Redesigning a nanobody against a Bacillaceae FixH family protein

The nanobody covers a surface made mostly of β-strands on its target, a FixH family protein from Bacillaceae. The patch is rich in acidic side chains, with histidines and methionines alongside them. All structures here are predictions, and every verdict on binding is computed from them rather than measured.

Target: MKKMNRWIPFLIMTIALTACGDREQHAEHKEKKEVSTEMLEVQLHGPDTLVKSETGHFEAVVIQGDEKVEDAEEVEFEIWLEGAKETSINLEAENEGNGVYSVKHSFEQEGEYIVQSHVTARDMHTMPTKKVIVSNE

Starting nanobody: QVQLVESGGGLVQVGGSLRLSCVVSGSIGYIYKMGWYRQAPGKRREMVADIRSTGRKKYAGSVKGRFTISRDNAKKTSYLQMNNVKPEDTGVYYCRLAGPFTYWGQGTQVTVSS

The two are predicted to dock like this:
């Protein structure tokens, strides 16, 4: 729940305040930090096919530039039967470290499913999809 | 151009109620999540509540049982019903949504007075 956001102030204050005190003018103390403008990249991995009731393991690898993003605000996976988005469910991902966020899910009916990761990080949201074909046997 | 417009903020007495609304205008694709954040003076912005397209809701612990989030997909609107408000609920409330991108509103002030 950190920074927001859409506004990046490079407005610099003068420095003259070695001792005085607090910083408070606005205690957001780190504000000379440079904010990357590179796009958030999410590589969505997982099986292309599964058998009904088999557990699938799906991962979103979250990267910005060369950085693995380990502090995504939220990563969730949305899964639905293709053509029937009103059937969608969402699953909260586990943060595995190294920019990897994962879920496990078993499909109890055959069909063609869409798995979409929803990644919110660095005040961006990216939601790549992949298809999973679930067969009876 | 997507815009989020909050309304319903203002002054409310401790123990009272207030309802915030956020209307999304402009052409946008699928809206996965709509939510509300707040920021008190001198503090970081924090999540208050959000609701996903499936209807699943999440609340900050400090507001559970007192606030209710809902959404009307046809009107592209989210609502935050604030009941039994407390002084610590004072702050600027921002609407946020996540769809193909993340969007923020400009905020509406809520002030709880005794």
């Amino acid at each position: 729940m950190k920074k927001m956001n859409r506004w990046i102030p490079f407005l610099i204050m003068t420095i003259a305040l070695t001792a005085c005190g607090d910083r408070e003018q606005h205690a957001e103390h780190k504000e000379k930090k440079e904010v990357s403008t590179e796009m958030l990249e999410v590589q969505l991995h997982g099986p292309d096919t599964l058998v009904k009731s088999e557990t699938g393991h799906f991962e979103a690898v979250v990267i910005q530039g060369d950085e693995k993003v380990e502090d995504a605000e939220e990563v969730e996976f949305e899964i639905w039967l293709e053509g029937a988005k009103e059937t969608s469910i969402n699953l909260e991902a586990e943060n595995e470290g190294n920019g990897v966020y994962s879920v496990k899910h078993s499909f109890e009916q055959e069909g063609e499913y869409i798995v979409q990761s929803h990644v919110t990080a660095r005040d961006m949201h990216t939601m790549p999809t992949k298809k999973v074909i679930v067969s009876n046997e | 151009q997507v815009q989020l417009v909050e309304s319903g903020g203002g002054l409310v007495q401790v123990g009272g109620s207030l309802r915030l609304s956020c209307v999304v205008s402009g052409s946008i694709g699928y809206i996965y999540k709509m939510g509300w954040y707040r920021q008190a003076p001198g503090k970081r912005r924090e999540m208050v509540a959000d609701i996903r397209s499936t209807g699943r809701k999440k609340y900050a612990g400090s507001v559970k049982g007192r606030f209710t989030i809902s959404r009307d997909n046809a009107k592209k609107t989210s609502y935050l019903q604030m009941n039994n408000v407390k002084p610590e609920d004072t702050g600027v409330y921002y609407c946020r949504l996540a769809g193909p991108f993340t969007y923020w509103g400009q905020g509406t002030q809520v002030t709880v007075s005794s």

Numbering runs sequentially along each chain, with no antibody scheme applied. Each round makes swaps in the parent, the best nanobody so far, and is judged against it.

Round 1. Y32H + R96Y + P100N reduces predicted binding. In the parent, CDR1's Tyr32 hydrogen-bonds to target Glu76, while CDR3's Arg96 pairs with target Glu73 and Asp123, and Pro100 rests on target Met127. The variant cannot be placed reliably. Losing a positive charge beside carboxylates is a plausible cost, though no swap is isolated.

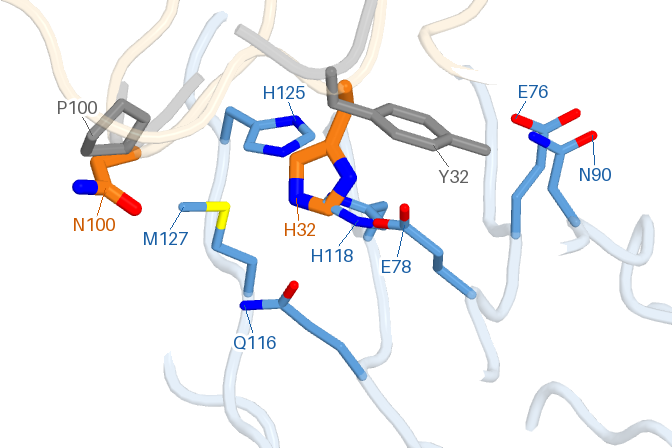
Y32H and P100N on the parent's pose near target Glu76, His118 and Met127, with old side chains gray, new ones orange and target residues blue. These views use one predicted model apiece and draw its polar contacts as dashes; the text goes by what most predictions agree on, which may be fewer bonds.

Round 2. S53R + K58R, both in CDR2, is expected to give a weaker binder. Ser53 only grazes target Glu78, whereas Lys58 bridges target Glu74 and Glu92. The variant's position is uncertain, so extra positive charge is no guarantee on this acidic surface.

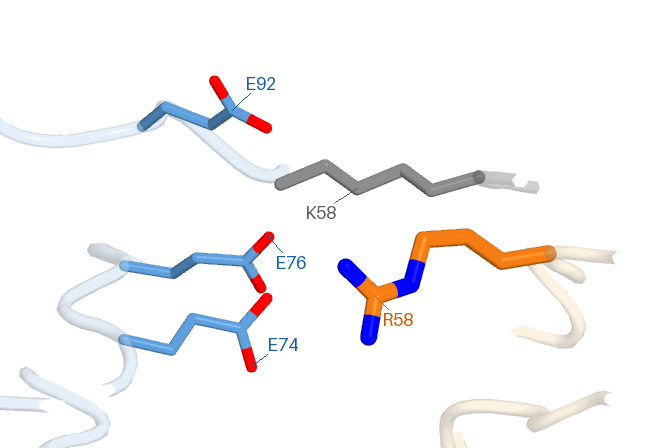
K58R with target Glu74, Glu76 and Glu92.

Round 3. R96K + P100E + T102G comes out behind in the prediction, without a dependable pose. Lysine keeps Arg96's charge but may not span target Glu73 and Asp123. Glutamate brings negative charge toward an acidic target, and glycine may loosen CDR3.

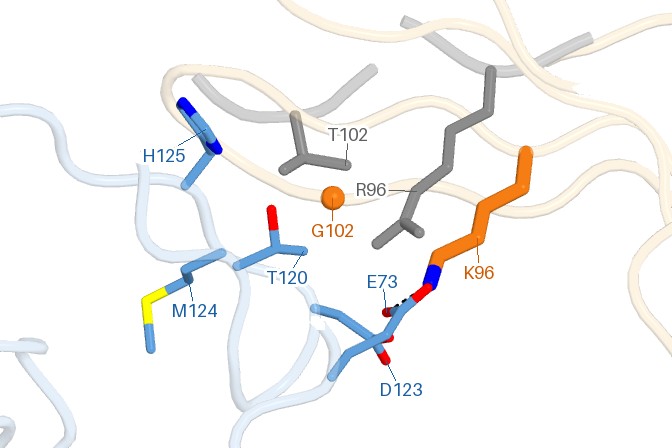
R96K and T102G near target Glu73, Asp123 and His125.

Round 4. Y30G + A98P is a predicted loss. Glycine removes the CDR1 side chain that hydrogen-bonds to target Glu78 and lies against Lys85. Proline constrains the backbone where Ala98 meets target His125. Either could explain why no clear binding mode emerges.

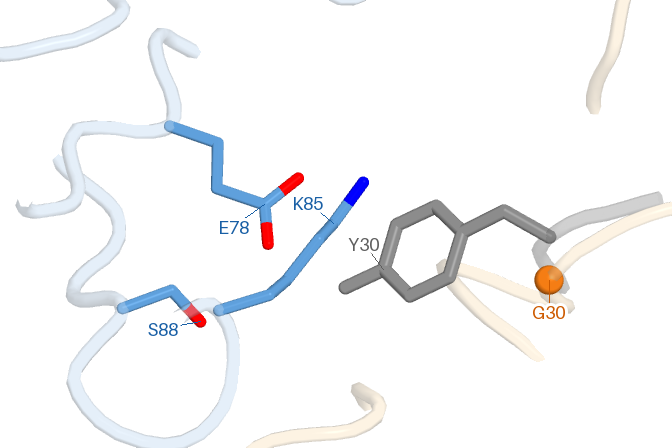
Y30G on the parent's pose near target Glu78 and Lys85.

Round 5. Y30F + P100S is predicted to destabilize the complex. Phenylalanine lacks the hydroxyl that Tyr30 offers target Glu78, and serine gives up the proline ring lying on target Met127. With the placement unresolved, neither can be singled out.

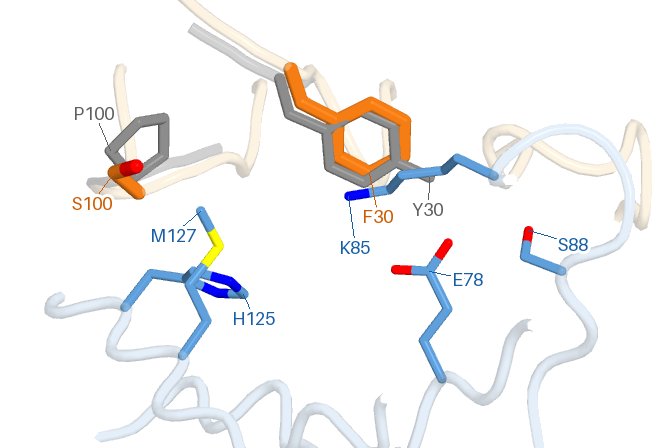
Y30F and P100S on the parent's pose near target Glu78 and Met127.

Round 6. T102R alone lowers predicted binding. Thr102 brushes target Thr120, Asp123, Met124 and His125. Although arginine might seem a natural partner for the aspartate, the variant finds no convincing fit, perhaps because a long, charged side chain is hard to accommodate here.

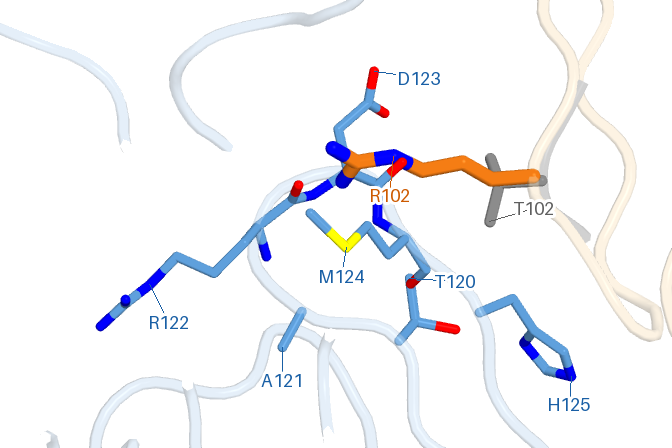
T102R on the parent's pose near target Thr120, Asp123 and His125.

Round 7. With R52S + G99L, the nanobody falls behind in the prediction. Serine cannot replace the salt bridges from CDR2's Arg52 to target Glu74 and Glu76, and leucine adds bulk where Gly99 skims target His125 and Met127. The resulting pose is unreliable.

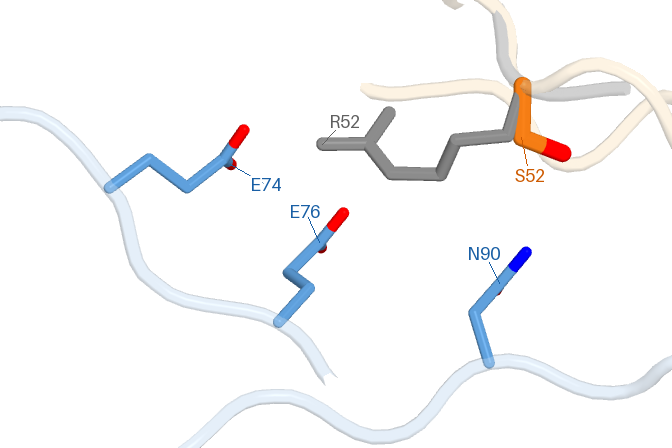
R52S on the parent's pose near target Glu74 and Glu76.

Round 8. Y30W + S53A + G99D is expected to bind more weakly. Tryptophan replaces Tyr30's bond to target Glu78 with a bulkier ring, alanine removes a marginal hydroxyl, and aspartate adds potentially repulsive charge. No trustworthy complex is available to separate these effects.

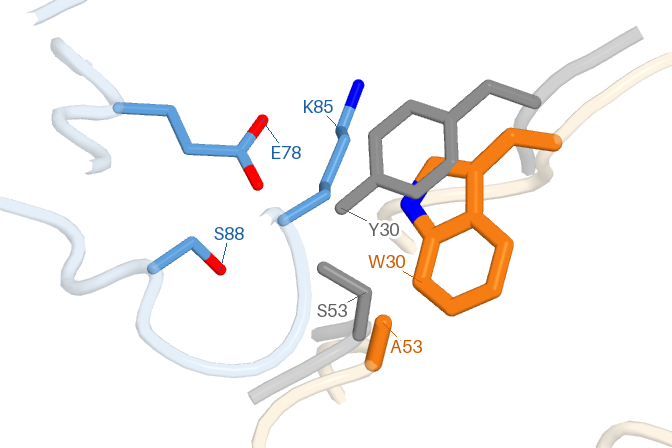
Y30W and S53A on the parent's pose near target Glu78 and Lys85.

Round 9. R52N by itself brings a predicted loss, and the pose becomes uncertain. Short, neutral asparagine cannot form salt bridges with target Glu74 and Glu76, suggesting that this parent relies on Arg52.

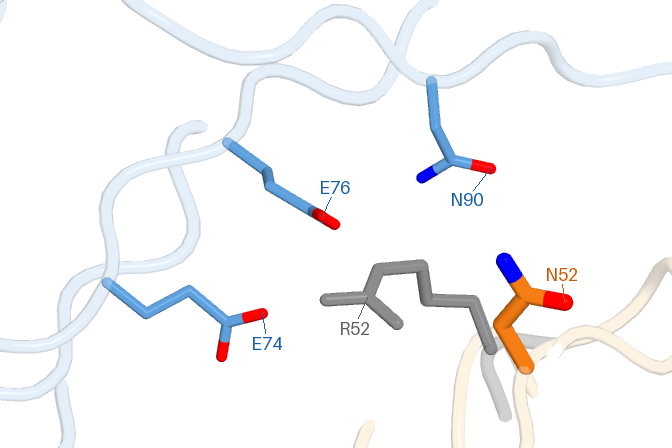
R52N with target Glu74, Glu76 and Asn90.

Round 10. After Y30W + R52F + S53T, predicted binding is reduced. Tyr30's hydroxyl and Arg52's charge, both directed at target glutamates, disappear together. The new aromatic rings apparently do not compensate, and the nanobody has no well-defined position.

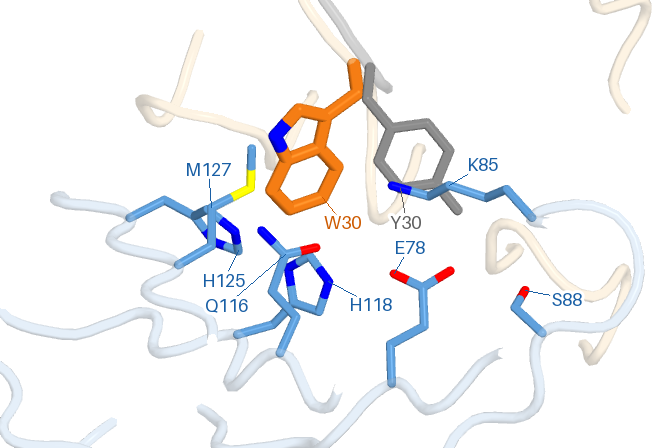
Y30W on the parent's pose near target Glu78, Lys85 and His125.

Round 11. R56H + T102V improves predicted binding and becomes the parent. In CDR2, His56 gives up arginine's salt bridge to target Glu76 and hydrogen bond to Asn90. Val102, however, packs against target Asp123 and bonds to it backbone to backbone, an arrangement that valine's preference for extended structure may help. The nanobody shifts, bringing Tyr30 to target His125 and Lys33 to target Glu73. Arg96 leaves target Asp123, framework Tyr37 leaves target Glu73, and Asp50 escapes the like charge of target Glu74. Neither swap can take sole credit.

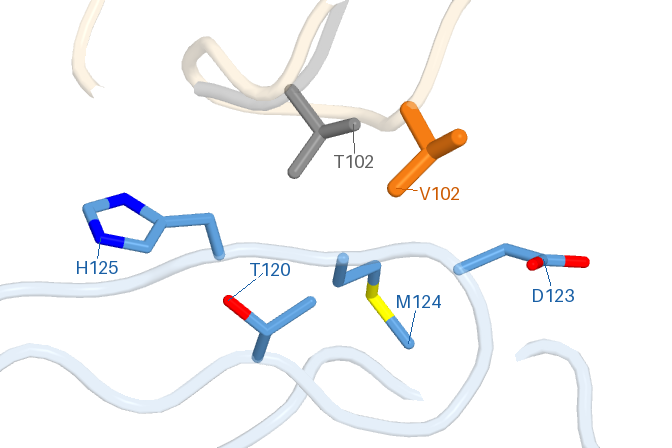
T102V with target Thr120, Asp123, Met124 and His125.

Round 12. K33H + P100W is a large predicted loss. Mostly neutral histidine is a poor substitute for CDR1's Lys33, which pairs with target Glu73 and Glu74. Tryptophan may disturb the backbone hydrogen bond that Pro100 now makes with target His125. No credible pose remains.

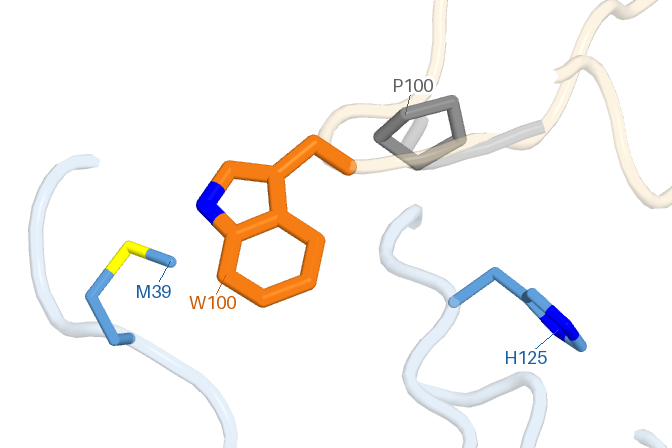
P100W with target Met39 and His125.

Round 13. R52N + G99S is expected to be a much weaker binder and cannot be positioned with confidence. Arg52's bridges to target Glu74 and Glu76 are again removed, probably at a cost, although serine near target His125 may contribute.

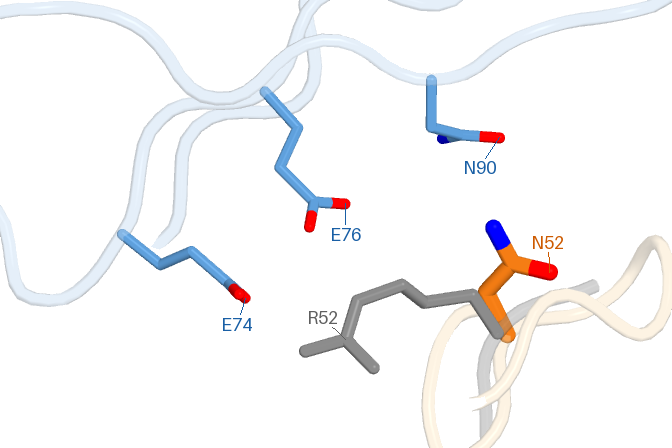
R52N with target Glu74, Glu76 and Asn90.

Round 14. T54N is predicted to stabilize the complex and is carried forward. In CDR2, Thr54 leans on target Glu78 and Asn90, hydrogen-bonding to the latter. Asn54 hydrogen-bonds to target Glu78, Ser88 and Asn90, so an amide that both donates and accepts seems well suited to this polar spot. Arg52 and His56 also settle against target Glu76 and Asn90, respectively.

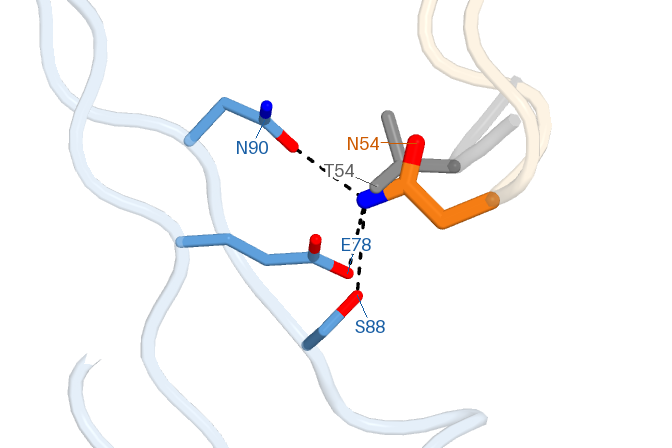
T54N with target Glu78, Ser88 and Asn90.

Round 15. R52I + H56R + A98I comes out ahead in the prediction and is the next parent. Ile52 surrenders the salt bridges to target Glu74 and Glu76 and only grazes Asn90, but the restored Arg56 pairs with Glu76. Ile98 packs against target His125, where Ala98 had no steady contact, while Asn54 loses its bond to target Glu78. Arg52 is therefore dispensable in this setting. The new packing and Arg56 may compensate together, but their shares are unknown.

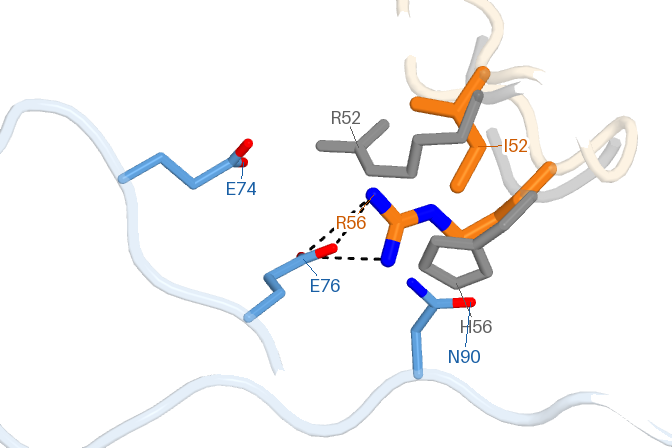
R52I and H56R with target Glu74, Glu76 and Asn90.

Round 16. K33N + K58D + F101H sharply reduces predicted binding, leaving no reliable pose. Asparagine removes Lys33's bridge to target Glu74, and aspartate reverses the charge that Lys58 presents to target Glu74, Glu76 and Glu92. Histidine also makes CDR3 more polar where Phe101 lies on target Met39 and Met124.

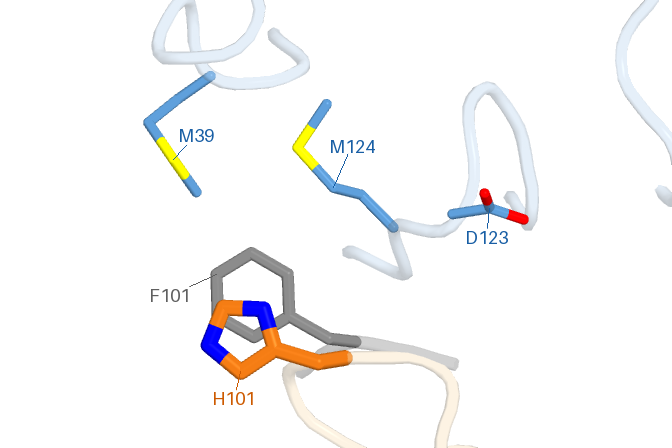
F101H on the parent's pose near target Met39 and Met124.

Round 17. Y32F + I52V + I98A falls far behind in the prediction, and its placement is doubtful. Alanine withdraws Ile98's packing on target His125, phenylalanine strips the hydroxyl from Tyr32 beside target His118 and His125, and valine trims a marginal contact. Poorer coverage of the histidines is a possible cause.

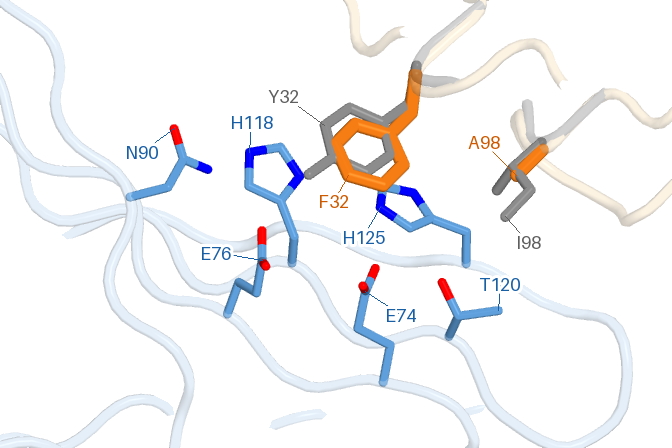
Y32F and I98A on the parent's pose near target His118 and His125.

Round 18. Y30L + I52H + V102I is predicted to destabilize the complex markedly. Leu30 loses tyrosine's hydrogen bonds to target His125 and its packing there and on Met127, while His52 makes only glancing contact. Ile102 lies against target Asp123, Met124 and His125 but lacks valine's backbone bond. As the nanobody shifts, Tyr37 regains target Glu73, but Asn54, Pro100 and Phe101 let go of target Ser88, His125 and Met39, respectively. The added packing apparently cannot repay these losses.

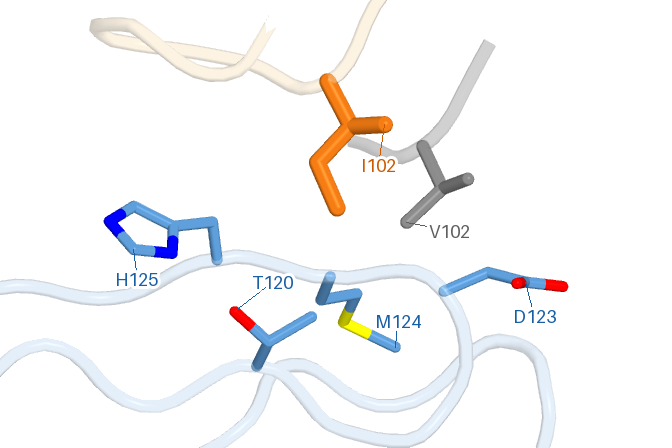
V102I with target Thr120, Asp123, Met124 and His125.

The best design comes from round 15 and carries R52I + T54N + A98I + T102V, with position 56 back at arginine. Its interface is modelled with confidence, and it is expected to be a much stronger binder than the start.

Final nanobody: QVQLVESGGGLVQVGGSLRLSCVVSGSIGYIYKMGWYRQAPGKRREMVADIISNGRKKYAGSVKGRFTISRDNAKKTSYLQMNNVKPEDTGVYYCRLIGPFVYWGQGTQVTVSS

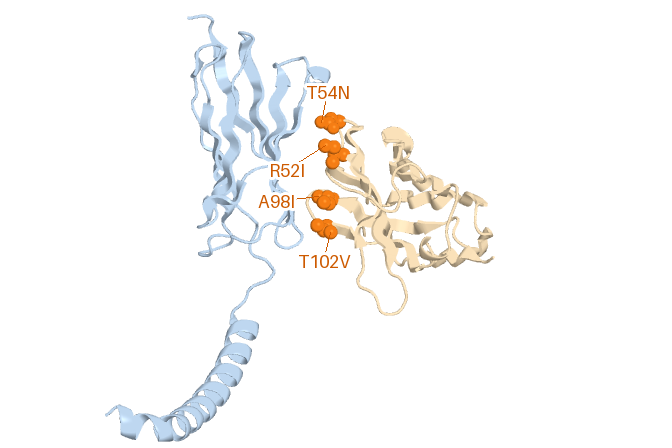
The final complex, with the target pale blue, the nanobody pale orange and side chains that differ from the start as orange spheres.

The predictions favor a binder that meets the target's glutamates with well-placed positive charges: Lys33 at Glu74, Arg56 at Glu76, Lys58 at Glu74, Glu76 and Glu92, and Arg96 at Glu73. They also favor an amide at binder position 54, facing target Ser88 and Asn90.

Around target His125, the preferred design uses aromatic and nonpolar side chains from Tyr30, Tyr32 and Ile98, while Phe101 covers target Met39 and Met124. The binder's Pro100 and Val102 add backbone hydrogen bonds to target His125 and Asp123.

The predictions disfavor arginine at binder position 102, and asparagine at 52 in the parents tested. Replacing Tyr30 or Pro100, removing the lysine charges and introducing acidic residues also look best avoided, though those swaps were only tried in combinations.